# Fitting a helical minibinder to a DUF4174 domain

This site on the DUF4174 domain-containing protein asks a binder to handle two kinds of chemistry at once. A helical surface exposes methionine, tryptophan and other nonpolar side chains, while the neighboring loops present carboxylates and backbone groups that are costly to strip of water without supplying a partner.

Target sequence: MKKLTILILLMSWPLVSLAKGPNCYTWPMNMTMVWMKNEKIVDIQDLDESKTKIMQLASEKIKKDLYTQIYHFVFYDKNGNSYEVITKSQASYEECSMSDVNKYLISKNQVHQ

Starting minibinder, 76 residues: QKLAFLAETVVNDFFRGFILYMDRNKELSEKEIFKEFKKKFKKHKKSIKAPELRSLMTPPKVERQGKRLIKRYFSN

All structures and effects on binding described here come from computation, not from experiment. The binder faces the target with helices 1 and 4. Each mutant changes one binder residue and is compared with the template, meaning the best design up to that point.

## The target's loops and nonpolar patch

R68T, on helix 4, comes out far behind in the prediction. The arginine lies against target W27 and hydrogen-bonds to the backbone of target S97. Threonine is probably too short to do either job, although the mutant has no reliable binding pose in which to check.

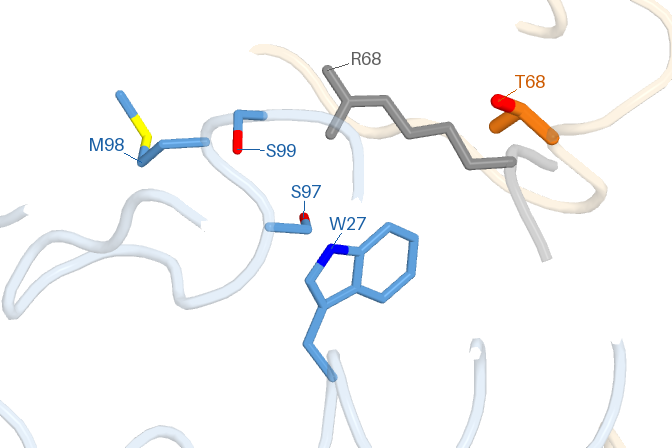
R68T overlaid on the template's pose near target W27, S97 and S99, with the old side chain gray, the new one orange and target residues blue. Each close-up shows one of several predicted models, with close polar atoms joined by dashes; the discussion ignores those that don't recur across predictions.

F5M, on helix 1, is predicted to stabilize the complex greatly and becomes the template. Phenylalanine touches only target N23, whereas methionine settles among target P22, C24, Y93 and C96. Its flexible chain seems to fit between these loops better than a rigid ring. Nearby, binder E8 gains contact with target E95 and a hydrogen bond to the target C96 backbone, and binder N12 reaches target W27.

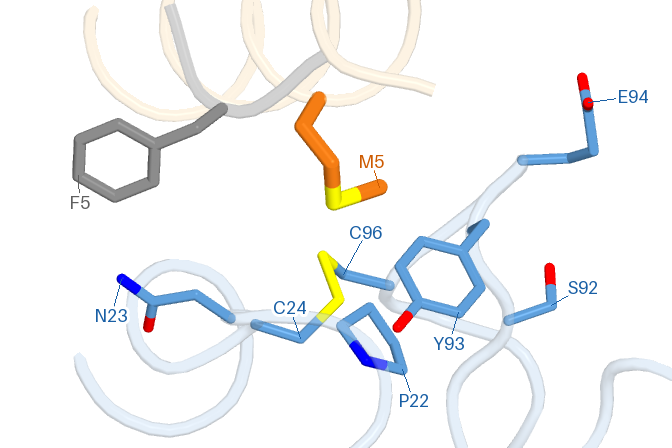
F5M among target P22, N23, C24, Y93 and C96.

With L20Y, farther along helix 1, the modelled interface improves, and the mutation is carried forward. Leucine only grazes target I44 and Q45, while tyrosine rests on target M33 and I44. The larger ring plausibly closes a gap over this nonpolar patch.

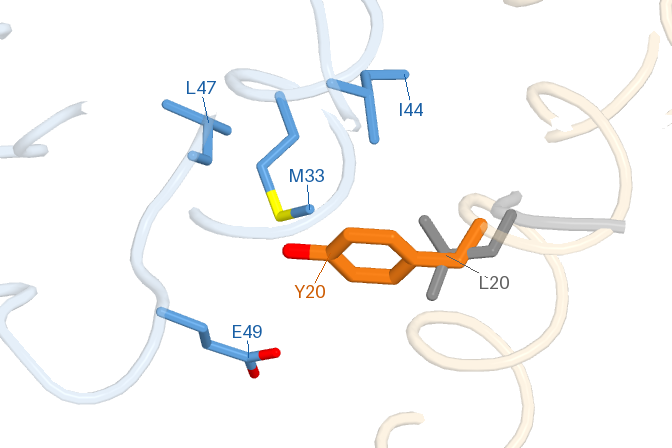
L20Y beside target M33, I44, L47 and E49.

## Along the target's helices

R16Y underperforms badly in silico. From the middle of helix 1, arginine runs past target M29 and M33 to form a salt bridge with target E49. Tyrosine could offer the methionines a nonpolar surface but cannot replace the charge, which may be why this mutant cannot be placed with confidence.

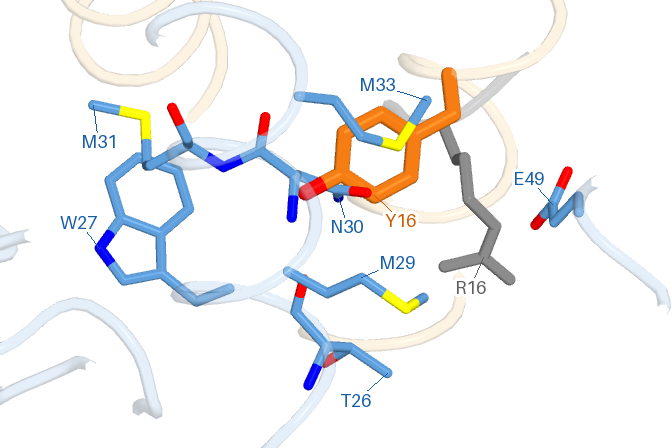
R16Y overlaid on the template's pose, with target M29, M33 and E49.

Y73N, near the end of helix 4, is predicted to destabilize the complex severely. The tyrosine leans on target V34 and K37, and its backbone hydrogen-bonds to that lysine. No dependable pose emerges with asparagine, which has the same backbone, so lost ring packing is the likely cause.

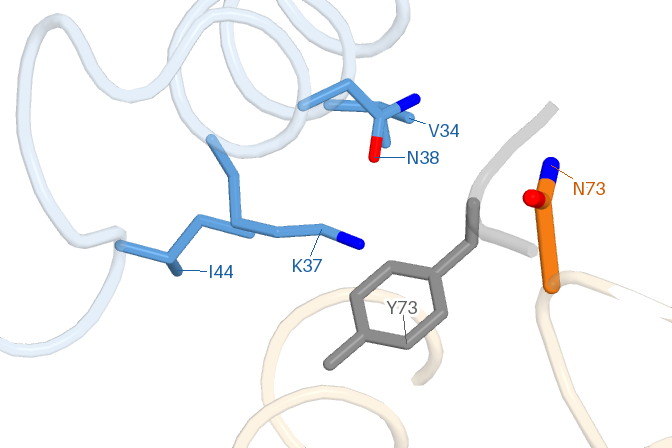
Y73N superimposed on the template's pose near target V34, K37 and N38.

D23T, on helix 1, falls far behind in the prediction. Aspartate sits against target I44 and Q45, and the mutant's placement is uncertain. Losing the charge or putting a β-branched residue in a helix could matter, but these modest contacts do not explain so large an effect.

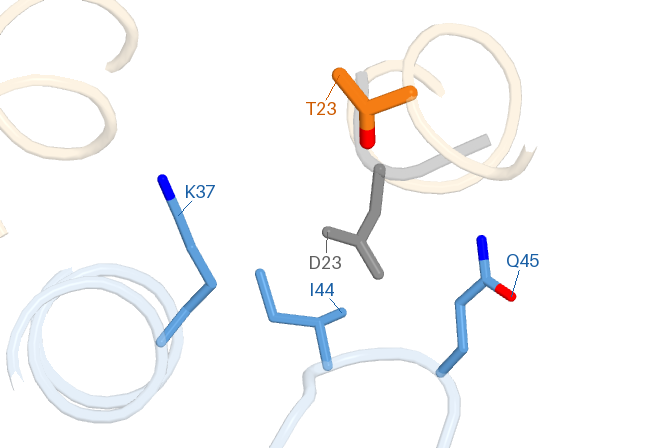
D23T laid onto the template's pose beside target K37, I44 and Q45.

R72E, a charge reversal on helix 4, leaves predicted binding about level, so the template keeps arginine. That arginine contacts target M31 and pairs with target D100. Glutamate pairs with target K103 instead and touches target M31, V34 and W35. Binder L69 gains packing, while binder R68 and Y73 lose hydrogen bonds to target S99 and K37, respectively. With a partner available for either charge, the gains and losses apparently cancel.

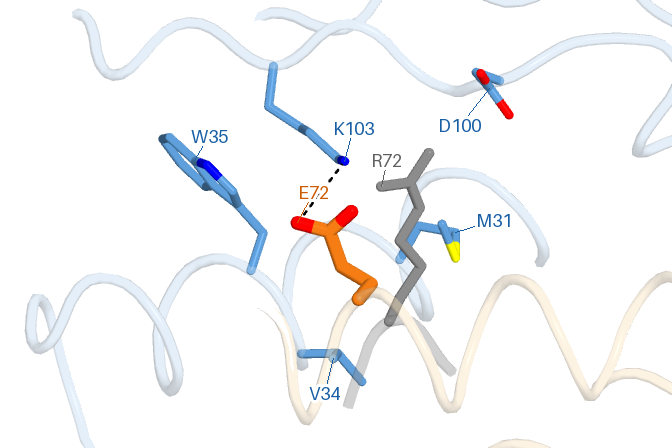
R72E with target M31, V34, W35, D100 and K103.

With Y73E, the modelled interface deteriorates sharply. Glutamate might look like a match for target K37, but the mutant yields no trustworthy pose. Together with Y73N, this suggests that the position needs a broad surface against target V34 and K37, which smaller polar side chains cannot provide.

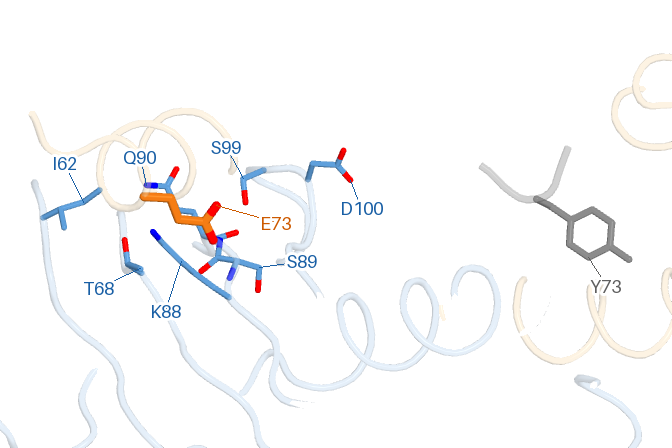
Y73E overlaid on the template's pose, with target K88, S89, Q90, S99 and D100 among the residues drawn.

## The center and edge of the helix 1 face

N12I is predicted to destabilize the complex substantially. Asparagine sits on target T26, with a backbone hydrogen bond to target N30. Isoleucine keeps both and also touches target W27 and C96, yet on helix 4, binder Q65 and R68 lose hydrogen bonds to target E95 and the target S99 backbone. Nonpolar bulk here may disturb how the other helix sits.

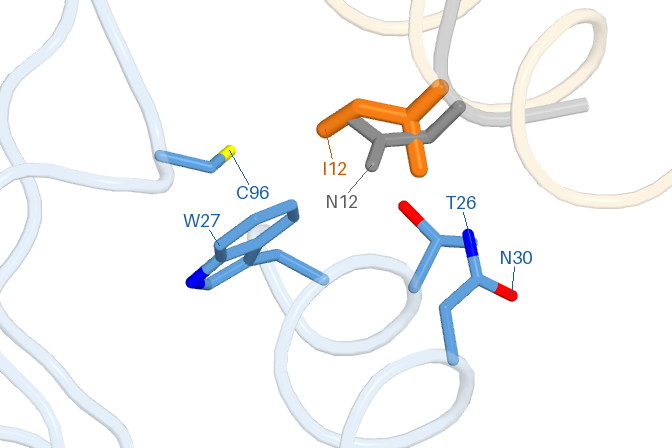
N12I among target T26, W27, N30 and C96.

D23Q underperforms by a wide margin in silico. No convincing pose shows what replaces the aspartate's contacts with target I44 and Q45. Glutamine suits helices well, so β-branching cannot account for both mutants at this position. Their shared loss of a short, charged side chain is a more consistent explanation, though still a guess.

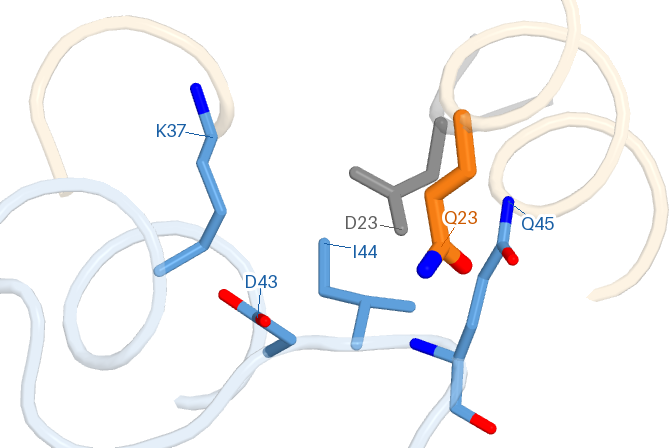
D23Q superimposed on the template's pose near target K37, D43, I44 and Q45.

N12L comes out behind in the prediction. Leucine keeps the backbone hydrogen bond to target N30 and, like isoleucine, contacts target T26, W27 and C96. Binder Q65 again loses its hydrogen bond to target E95, and binder F15 comes off target W27. The penalty is milder than isoleucine's, perhaps because leucine fits a helix more easily, but both appear to pack at their neighbors' expense.

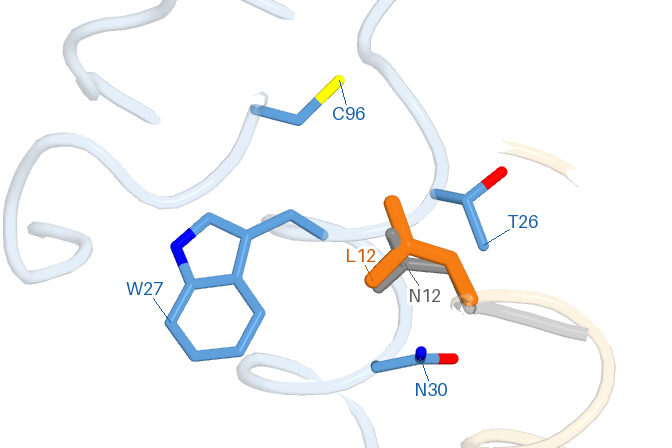
N12L beside target T26, W27, N30 and C96.

## Around the target's acidic loop and T26

R64N, on helix 4, makes the modelled interface deteriorate markedly. Arginine forms a salt bridge with target E95, while the shorter, neutral asparagine keeps no consistent contact with the target. That points to the ion pair as an important anchor.

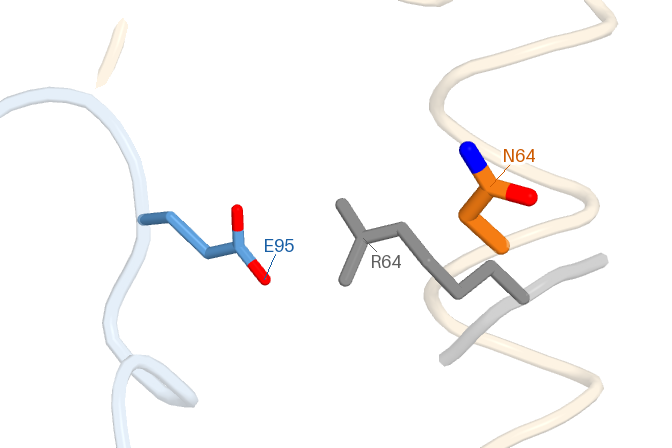
R64N opposite target E95.

N12S performs about the same as the template in silico and is not adopted. Serine preserves the asparagine's contact with target T26 and hydrogen-bonds to both target T26 and N30, although binder F15 loses touch with target W27. Set against isoleucine and leucine, it suggests that this position suits a compact polar residue.

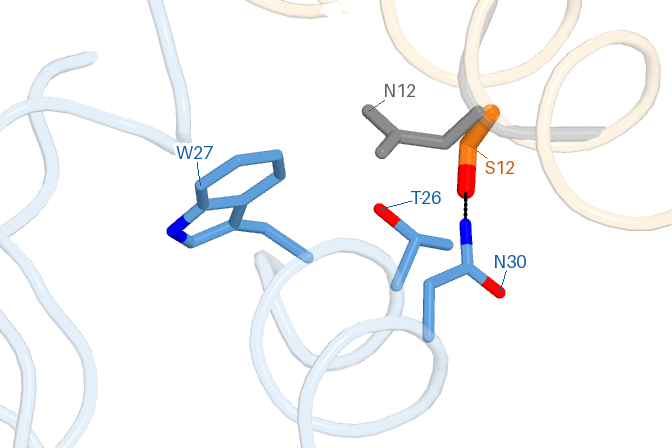
N12S with target T26, W27 and N30.

R68L is predicted to destabilize the complex heavily. In the current template, arginine covers target W27 and hydrogen-bonds to the backbone of target S97 and S99. Leucine could in principle lie against tryptophan, but its side chain donates no hydrogen bonds, and the binding mode is left unresolved. As with threonine, the missing reach and polar tip are the probable cause.

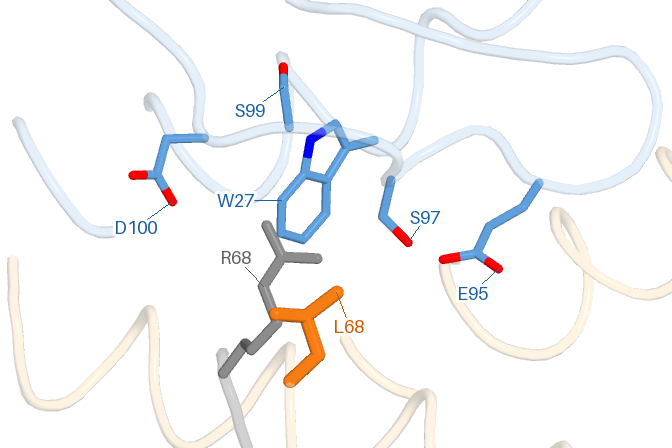
R68L near target W27, S97, S99 and D100.

T9H, on helix 1, outperforms the template in silico and replaces it. Threonine has no lasting contact with the target, whereas histidine meets target T26 and hydrogen-bonds to the backbone of target N23. The imidazole seems to supply both the length and the polarity to bridge this gap. Binder R68 also gains a salt bridge with target D100.

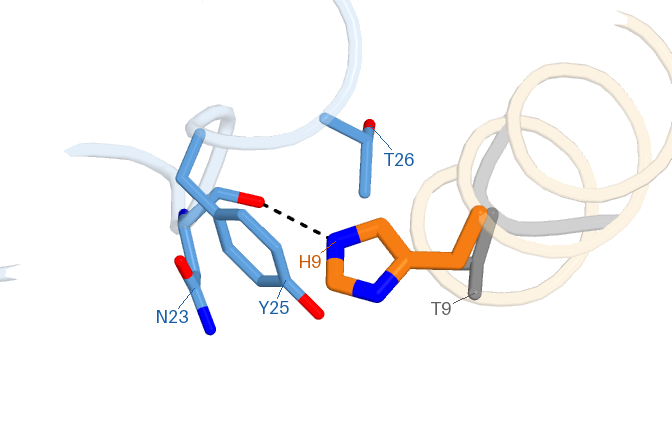
T9H beside target N23, Y25 and T26.

H9L comes out behind that new template in the prediction, so histidine stays. Leucine gives up the hydrogen bond to target N23 and merely brushes target Y25 and T26, which implies that size alone is not enough here.

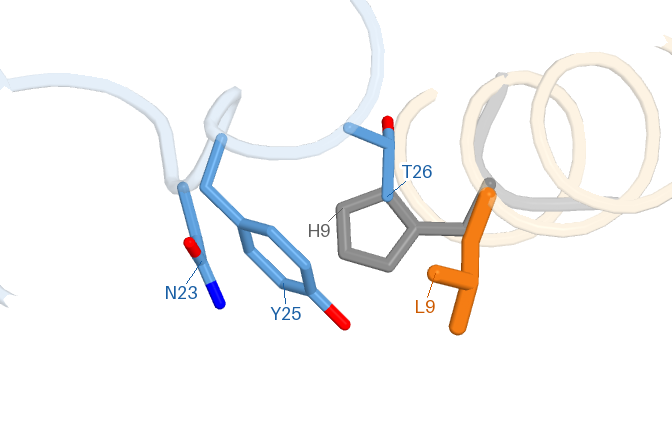
H9L beside target N23, Y25 and T26.

## The interface as a whole

The best design of the series combines F5M, L20Y and T9H. It comes out far ahead of the start in the prediction, and its interface is modelled with confidence.

Final sequence: QKLAMLAEHVVNDFFRGFIYYMDRNKELSEKEIFKEFKKKFKKHKKSIKAPELRSLMTPPKVERQGKRLIKRYFSN

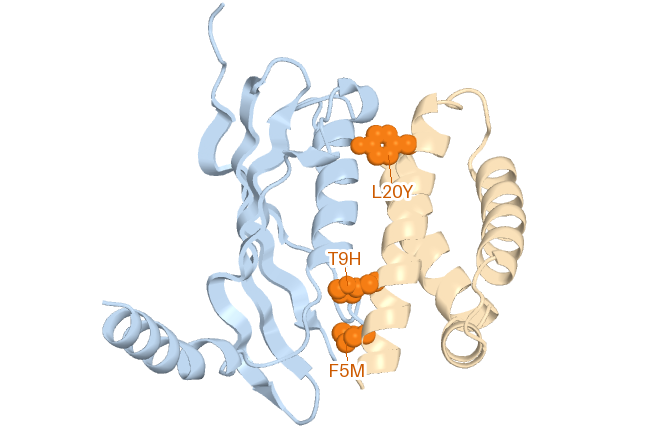
The final complex, with the target pale blue, the binder pale orange and the side chains changed by F5M, T9H and L20Y as orange spheres.

On binder helix 1, the predictions favor flexible, nonpolar M5 between the target's loops, hydrogen-bonding H9, a compact polar residue at position 12, and aromatic Y20 over target M33 and I44. They also favor keeping binder R16 opposite target E49, and binder D23, though its role is less clear.

On binder helix 4, they favor long, cationic R64 and R68 against the acidic loop, and the Y73 ring on target V34 and K37. Binder position 72 tolerates either arginine or glutamate. The changes to avoid, by these predictions, are neutral replacements for binder R16, D23, R64 or R68, smaller polar residues at position 73, leucine at position 9, and branched nonpolar residues at position 12, where local packing comes with lost contacts elsewhere.